# Designing a nanobody against an RNA polymerase sigma-70 region 2 domain-containing protein

Target sequence: MAHHVKNKDLREEIIICKEQDKLTDKALDMFMVMAEKFSNKLTYVYPEDKEDCISFAVMDCYQYWRGYDPEKSQNAFAYYTQIIKNGFAKGWRRLYGNMPKSSKISISQHSIYNL

Starting nanobody, numbered sequentially along the chain: QVQLVESGGGLVQAGGSLRLSCAASGIDFDDYEMAWYRQDPGKQRALVARIDQFGLIKYDDSVKGRFTISRDNAKNTVHLQMNSLKPEDTAVYYCNAEDEDTKENYWGQGTQVTVSS

All structures and binding outcomes here are computed predictions, so experiments might tell a different story.

## CDR2 and the target's helical face

In trial 1, D30→E and F54→I make the nanobody a poorer predicted binder than the running best, here the starting design. Binder D30, in CDR1, originally hydrogen-bonds to the backbone of target N7. Binder F54, in CDR2, nestles among target K37, F38, K41, F77 and T81, while its backbone bonds to target K85. A branched isoleucine may cover this surface less well than a flat ring, but the variant has no reliable pose, and neither swap can be singled out.

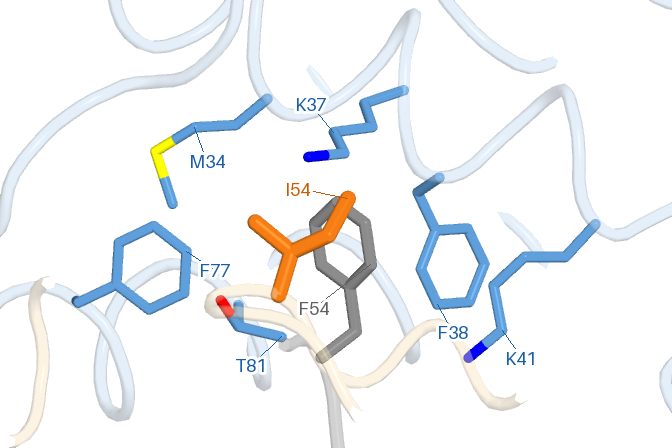
Binder F54→I, with the old side chain in gray, the new one in orange, and target residues including F38, F77 and T81 in blue. Each close-up shows one of several predicted models, with close polar atoms joined by dashes; the description keeps to bonds found in a majority of the models.

In trial 2, F54→M alone renders the binder less sticky toward the target in the model. Methionine is hydrophobic but flexible, and no convincing arrangement replaces the ring's contacts with target F38 and F77. This suggests that the site favors aromatic shape as well as a nonpolar surface. F54 stays.

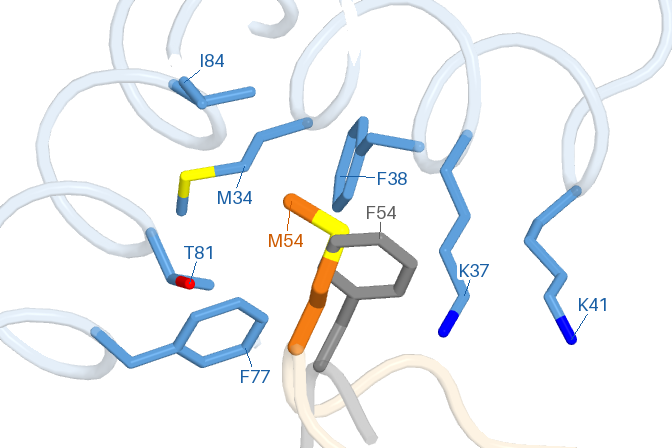
Binder F54→M among target K37, F38, K41, F77 and T81.

## CDR2, CDR3 and the target's lysines

Trial 3 combines G55→N with D101→N and is predicted to bind worse than the running best. Binder G55 only grazes target K85, whereas D101, in CDR3, forms a salt bridge with target K37. The new contacts are uncertain. Removing the charge or losing glycine's backbone freedom could each be costly, and both swaps are dropped.

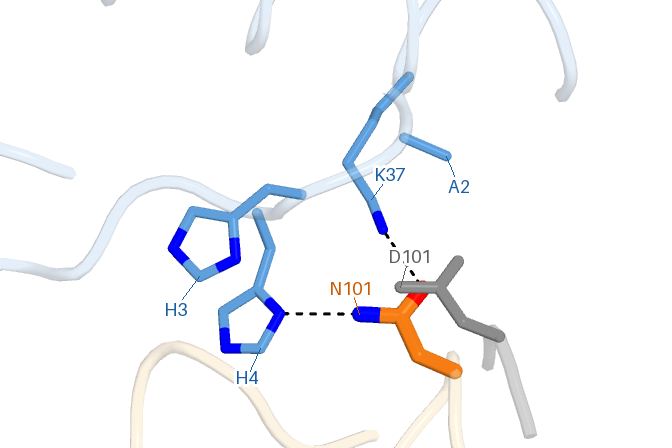
Binder D101→N near target H3, H4 and K37.

Relative to the running best, I57→F and E100→Y in trial 4 give a poorer predicted binder. Binder I57 makes only glancing contact with target H110, while E100 pairs with target K41. Tyrosine cannot supply that negative charge, although with no dependable pose for the variant the cause remains open. The starting design stands.

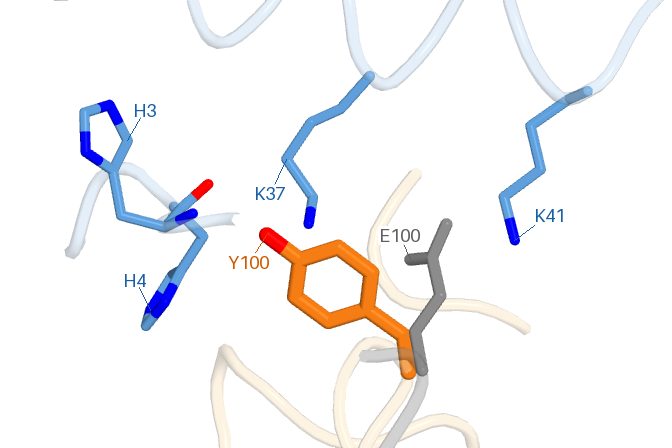
Binder E100→Y, laid onto the earlier design's pose, with target H3, H4, K37 and K41.

## The rims around target F38 and F77

In trial 5, Q53→I and L56→F render the modelled binder stickier toward the target. Binder Q53 scarcely reaches target K37 and F77, whereas I53 rests against H4 and F77. Binder F56 keeps leucine's contacts with target F38 and K41 and trades H110 for L42 and L115.

Together the swaps appear to extend the hydrophobic patch around binder F54, perhaps outweighing the lost salt bridge between binder E33 and target K41. Their separate contributions are unknown, and both enter the running best.

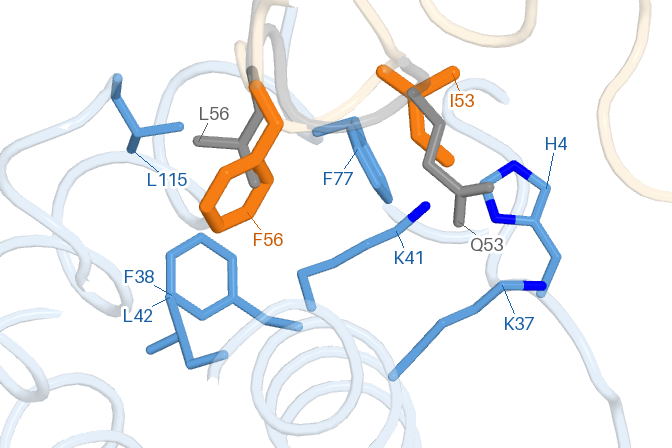
Binder Q53→I and L56→F with target H4, F38, L42, F77 and L115.

Versus the running best, the D30→T variant of trial 6 is predicted to bind far better. Binder D30 lies against target N7 and N75, while T30 lies against N75 and F77. Threonine is uncharged and carries a methyl group, which plausibly suits the edge of an aromatic patch better than a carboxylate does.

CDR3 contacts also shift: binder E100 gives up its salt bridge with target K41, takes over the one with target K37 from binder D101, and touches target H4. T30 is carried forward.

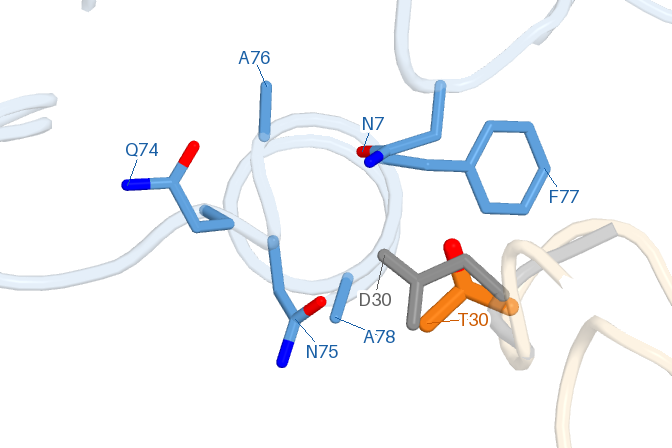
Binder D30→T beside target N7, N75 and F77.

In trial 7, I53→W and F56→W make the nanobody a far poorer predicted binder. In the running best, I53 meets target F77, and F56 fits against target F38, K41, L42 and L115. The double tryptophan variant cannot be placed with confidence. One or both of the larger rings may be too bulky, and neither is kept.

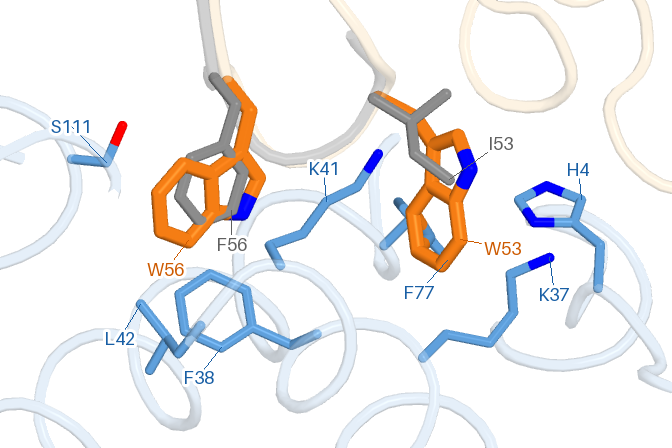
Binder I53→W and F56→W with target F38, K41, L42 and F77.

In the model for trial 8, F56→M and E100→Q leave the binder much less sticky. Binder M56 still touches target F38 and K41, but contacts S111 in place of the hydrophobic L42 and L115. Binder Q100 stays against target H4 and loses the salt bridge to K37.

In CDR1, binder D31 gains a salt bridge with target K6, but both it and D28 lose their hydrogen bonds to target N7. The penalty may therefore have several sources, and the running best is unchanged.

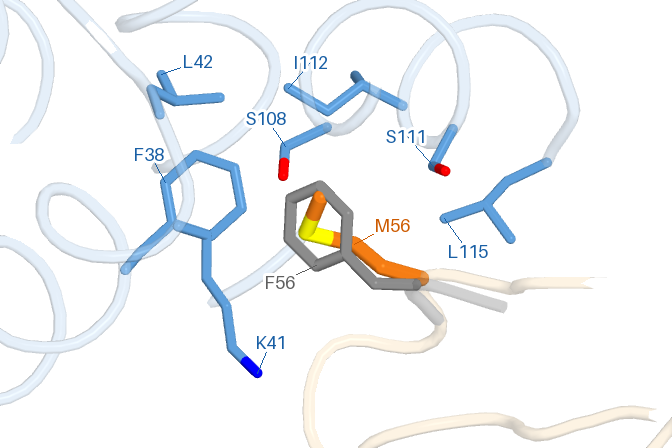
Binder F56→M among target F38, K41, L42, S111 and L115.

Trial 9, with T30→W and F54→M, is expected to bind far worse than the running best. Binder T30 and F54 both touch target F77 beforehand, and no trustworthy pose emerges afterward. Methionine is already unfavorable by itself in trial 2, so this result cannot show what tryptophan alone does at position 30. Both swaps are discarded.

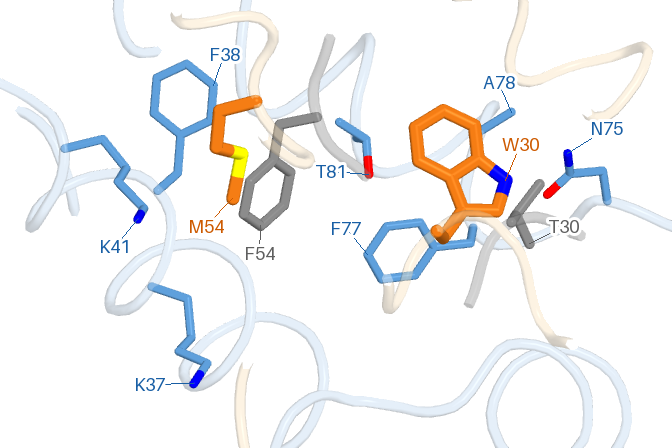
Binder T30→W and F54→M with target F38, N75, F77 and T81.

## The target's N-terminal segment and the neighboring helices

Relative to the running best, D28→S and D99→E in trial 10 yield a poorer predicted binder. Binder D28 lies against target N7 and hydrogen-bonds to it, while the shorter serine hardly reaches it. Binder E99 preserves the salt bridge that D99 makes with target K6. The weakened N7 contact is the more visible explanation, though the swaps are not tested apart. Both aspartates remain.

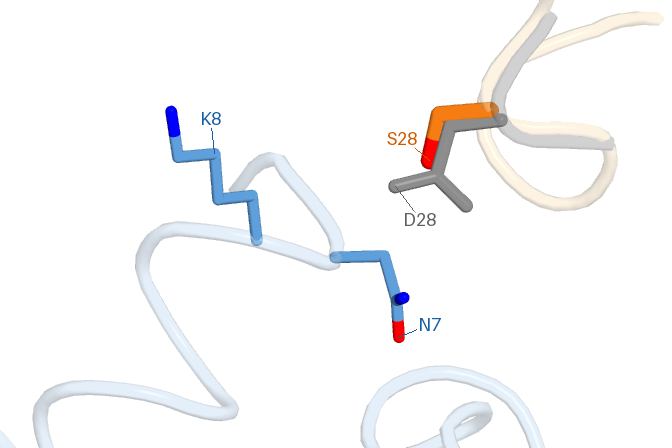
Binder D28→S beside target N7 and K8.

In trial 11, I53→L and F54→Y render the binder less sticky, according to the prediction. Binder L53 keeps target F77 and adds H4. Binder Y54 retains most of the ring's neighbors but loses target K41 and the backbone hydrogen bond to K85, and binder E100 parts from target K37. Accommodating tyrosine's hydroxyl may disturb the fit, although leucine could also contribute. Neither is adopted.

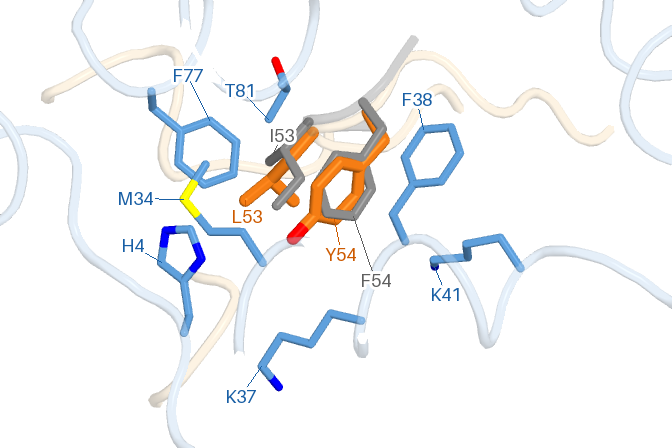
Binder I53→L and F54→Y with target H4, K37, F38, K41 and F77.

Versus the running best, D31→Y in trial 12 gives far worse computed binding. Binder D31 sits against target H4 and K6, and hydrogen-bonds to H4 and the backbone of N7. A small acidic group seems well matched to this basic stretch, where a large neutral ring may not fit. The variant has no well-defined pose, and D31 stays.

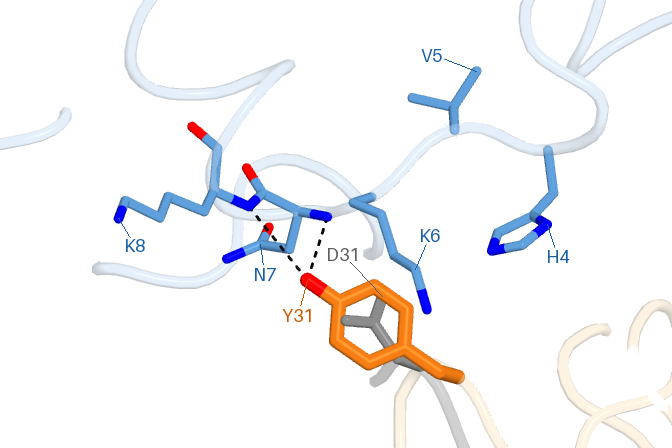
Binder D31→Y along target H4, V5, K6 and N7.

In trial 13, D101→G makes the nanobody a far poorer predicted binder and is not kept. Binder D101 only brushes target H4 and K6, and glycine still brushes H4, so the local contacts do not explain so large a loss. Elsewhere, binder T30 loses target F77 and binder D31 loses target H4. The aspartate may help through its charge, or by holding CDR3 in a shape that supports the other contacts.

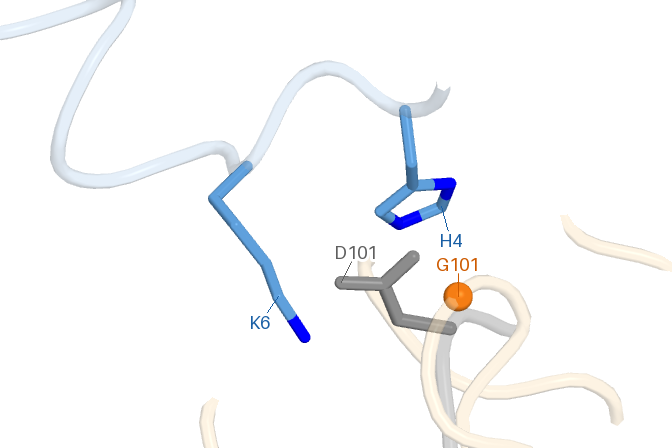
Binder D101→G near target H4 and K6.

In trial 14, F54→Y and F56→L leave the modelled binder much less sticky. Binder Y54 keeps the backbone bond to target K85 but loses K37, and L56 returns to target H110 at the expense of L42 and L115. Binder T30 gains contact with target N7, while binder D28 and D31 lose their hydrogen bonds to it. As in trial 8, changes that include removing the F56 ring coincide with disruption in CDR1. The running best keeps both phenylalanines.

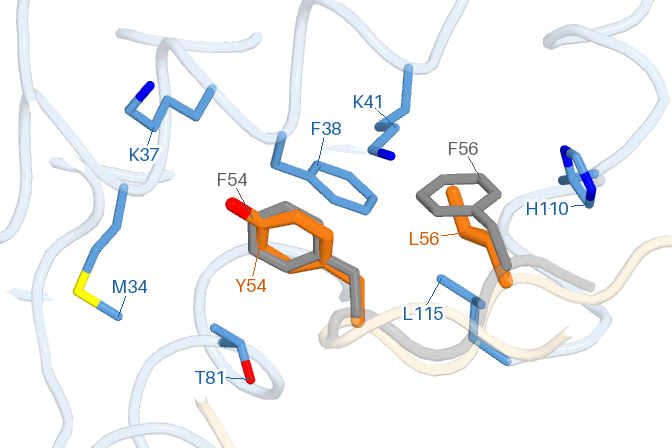
Binder F54→Y and F56→L with target K37, F38, K41, H110 and L115.

Trial 15 pairs I53→R with N105→D and is predicted to bind better than the running best. Binder R53 preserves isoleucine's contact with target F77 and adds a hydrogen bond to the backbone of V5. Arginine's long side chain can lie against a ring while its tip donates hydrogen bonds.

Binder E100 gains a hydrogen bond to target H4 and binder D101 reaches target H3, while binder D31 and F54 lose target H4 and K41, respectively. Binder position 105 has no lasting target contact before or after. Arginine is the more obvious contributor, but a charge effect from D105 cannot be excluded. Both swaps are carried forward.

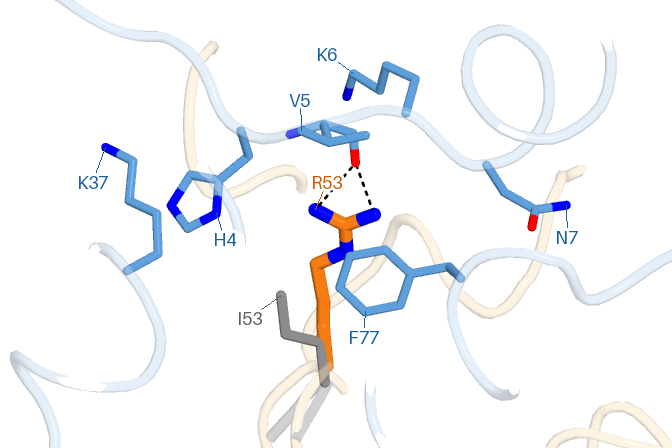
Binder I53→R with target H4, V5 and F77.

Relative to the running best, D31→R in trial 16 produces a far poorer predicted binder. Binder D31 touches target K6 and hydrogen-bonds to the backbone of N7, whereas the arginine variant has no reliable placement. Repulsion from target K6 is plausible. Since neutral tyrosine also fares badly here, the shared cause may be added bulk or loss of the carboxylate.

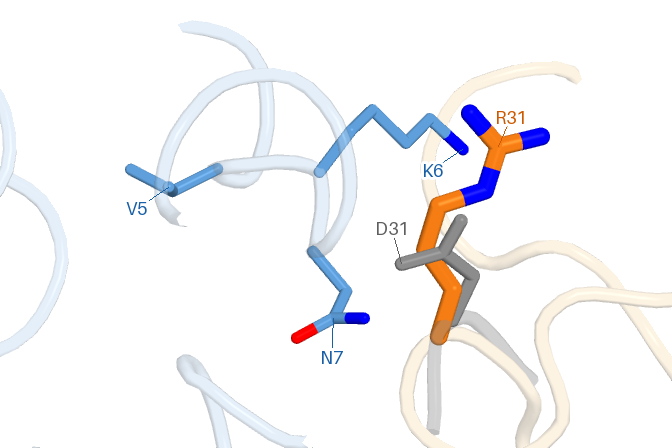
Binder D31→R, laid onto the earlier design's pose, beside target V5, K6 and N7.

## The whole interface

The overall best is the design from trial 15, which differs from the start by D30→T, Q53→R, L56→F and N105→D. It is predicted to bind far better than the starting nanobody, and its interface is modelled with confidence.

Final sequence: QVQLVESGGGLVQAGGSLRLSCAASGIDFTDYEMAWYRQDPGKQRALVARIDRFGFIKYDDSVKGRFTISRDNAKNTVHLQMNSLKPEDTAVYYCNAEDEDTKEDYWGQGTQVTVSS

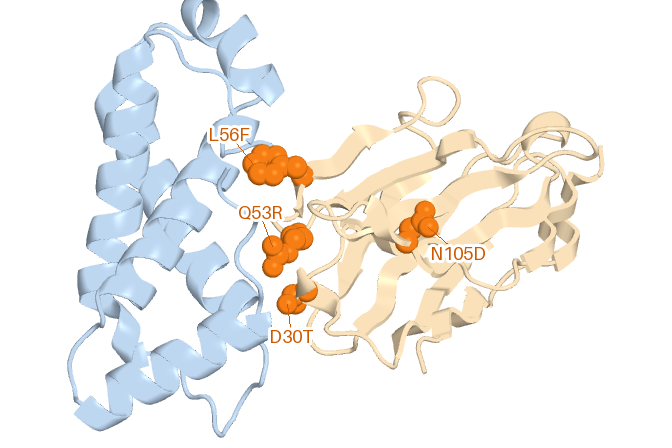
The final complex, with the target in pale blue, the binder in pale orange and the side chains that differ from the start as orange spheres.

Against the target's helical face, the predictions favor two phenylalanines: binder F54 among target K37, F38, F77 and T81, and binder F56 against target F38, K41, L42 and L115. Beside target F77, they favor a small uncharged threonine at binder position 30 and, at 53, a side chain that can pack against the ring, with arginine also reaching the backbone of target V5.

Around this core, the predictions favor acidic side chains. Binder D28 and D31 hydrogen-bond to target N7, binder D52 and D99 pair with target K41 and K6, respectively, and binder E100 and D101 engage the target's N-terminal histidines.

The clearest swaps to avoid, each tested alone, are methionine at binder position 54, tyrosine or arginine at 31, and glycine at 101. Paired swaps argue more tentatively against tryptophan at 53 or 56, tyrosine at 54, a nonaromatic residue at 56, and removal of the acids at 28 and 100.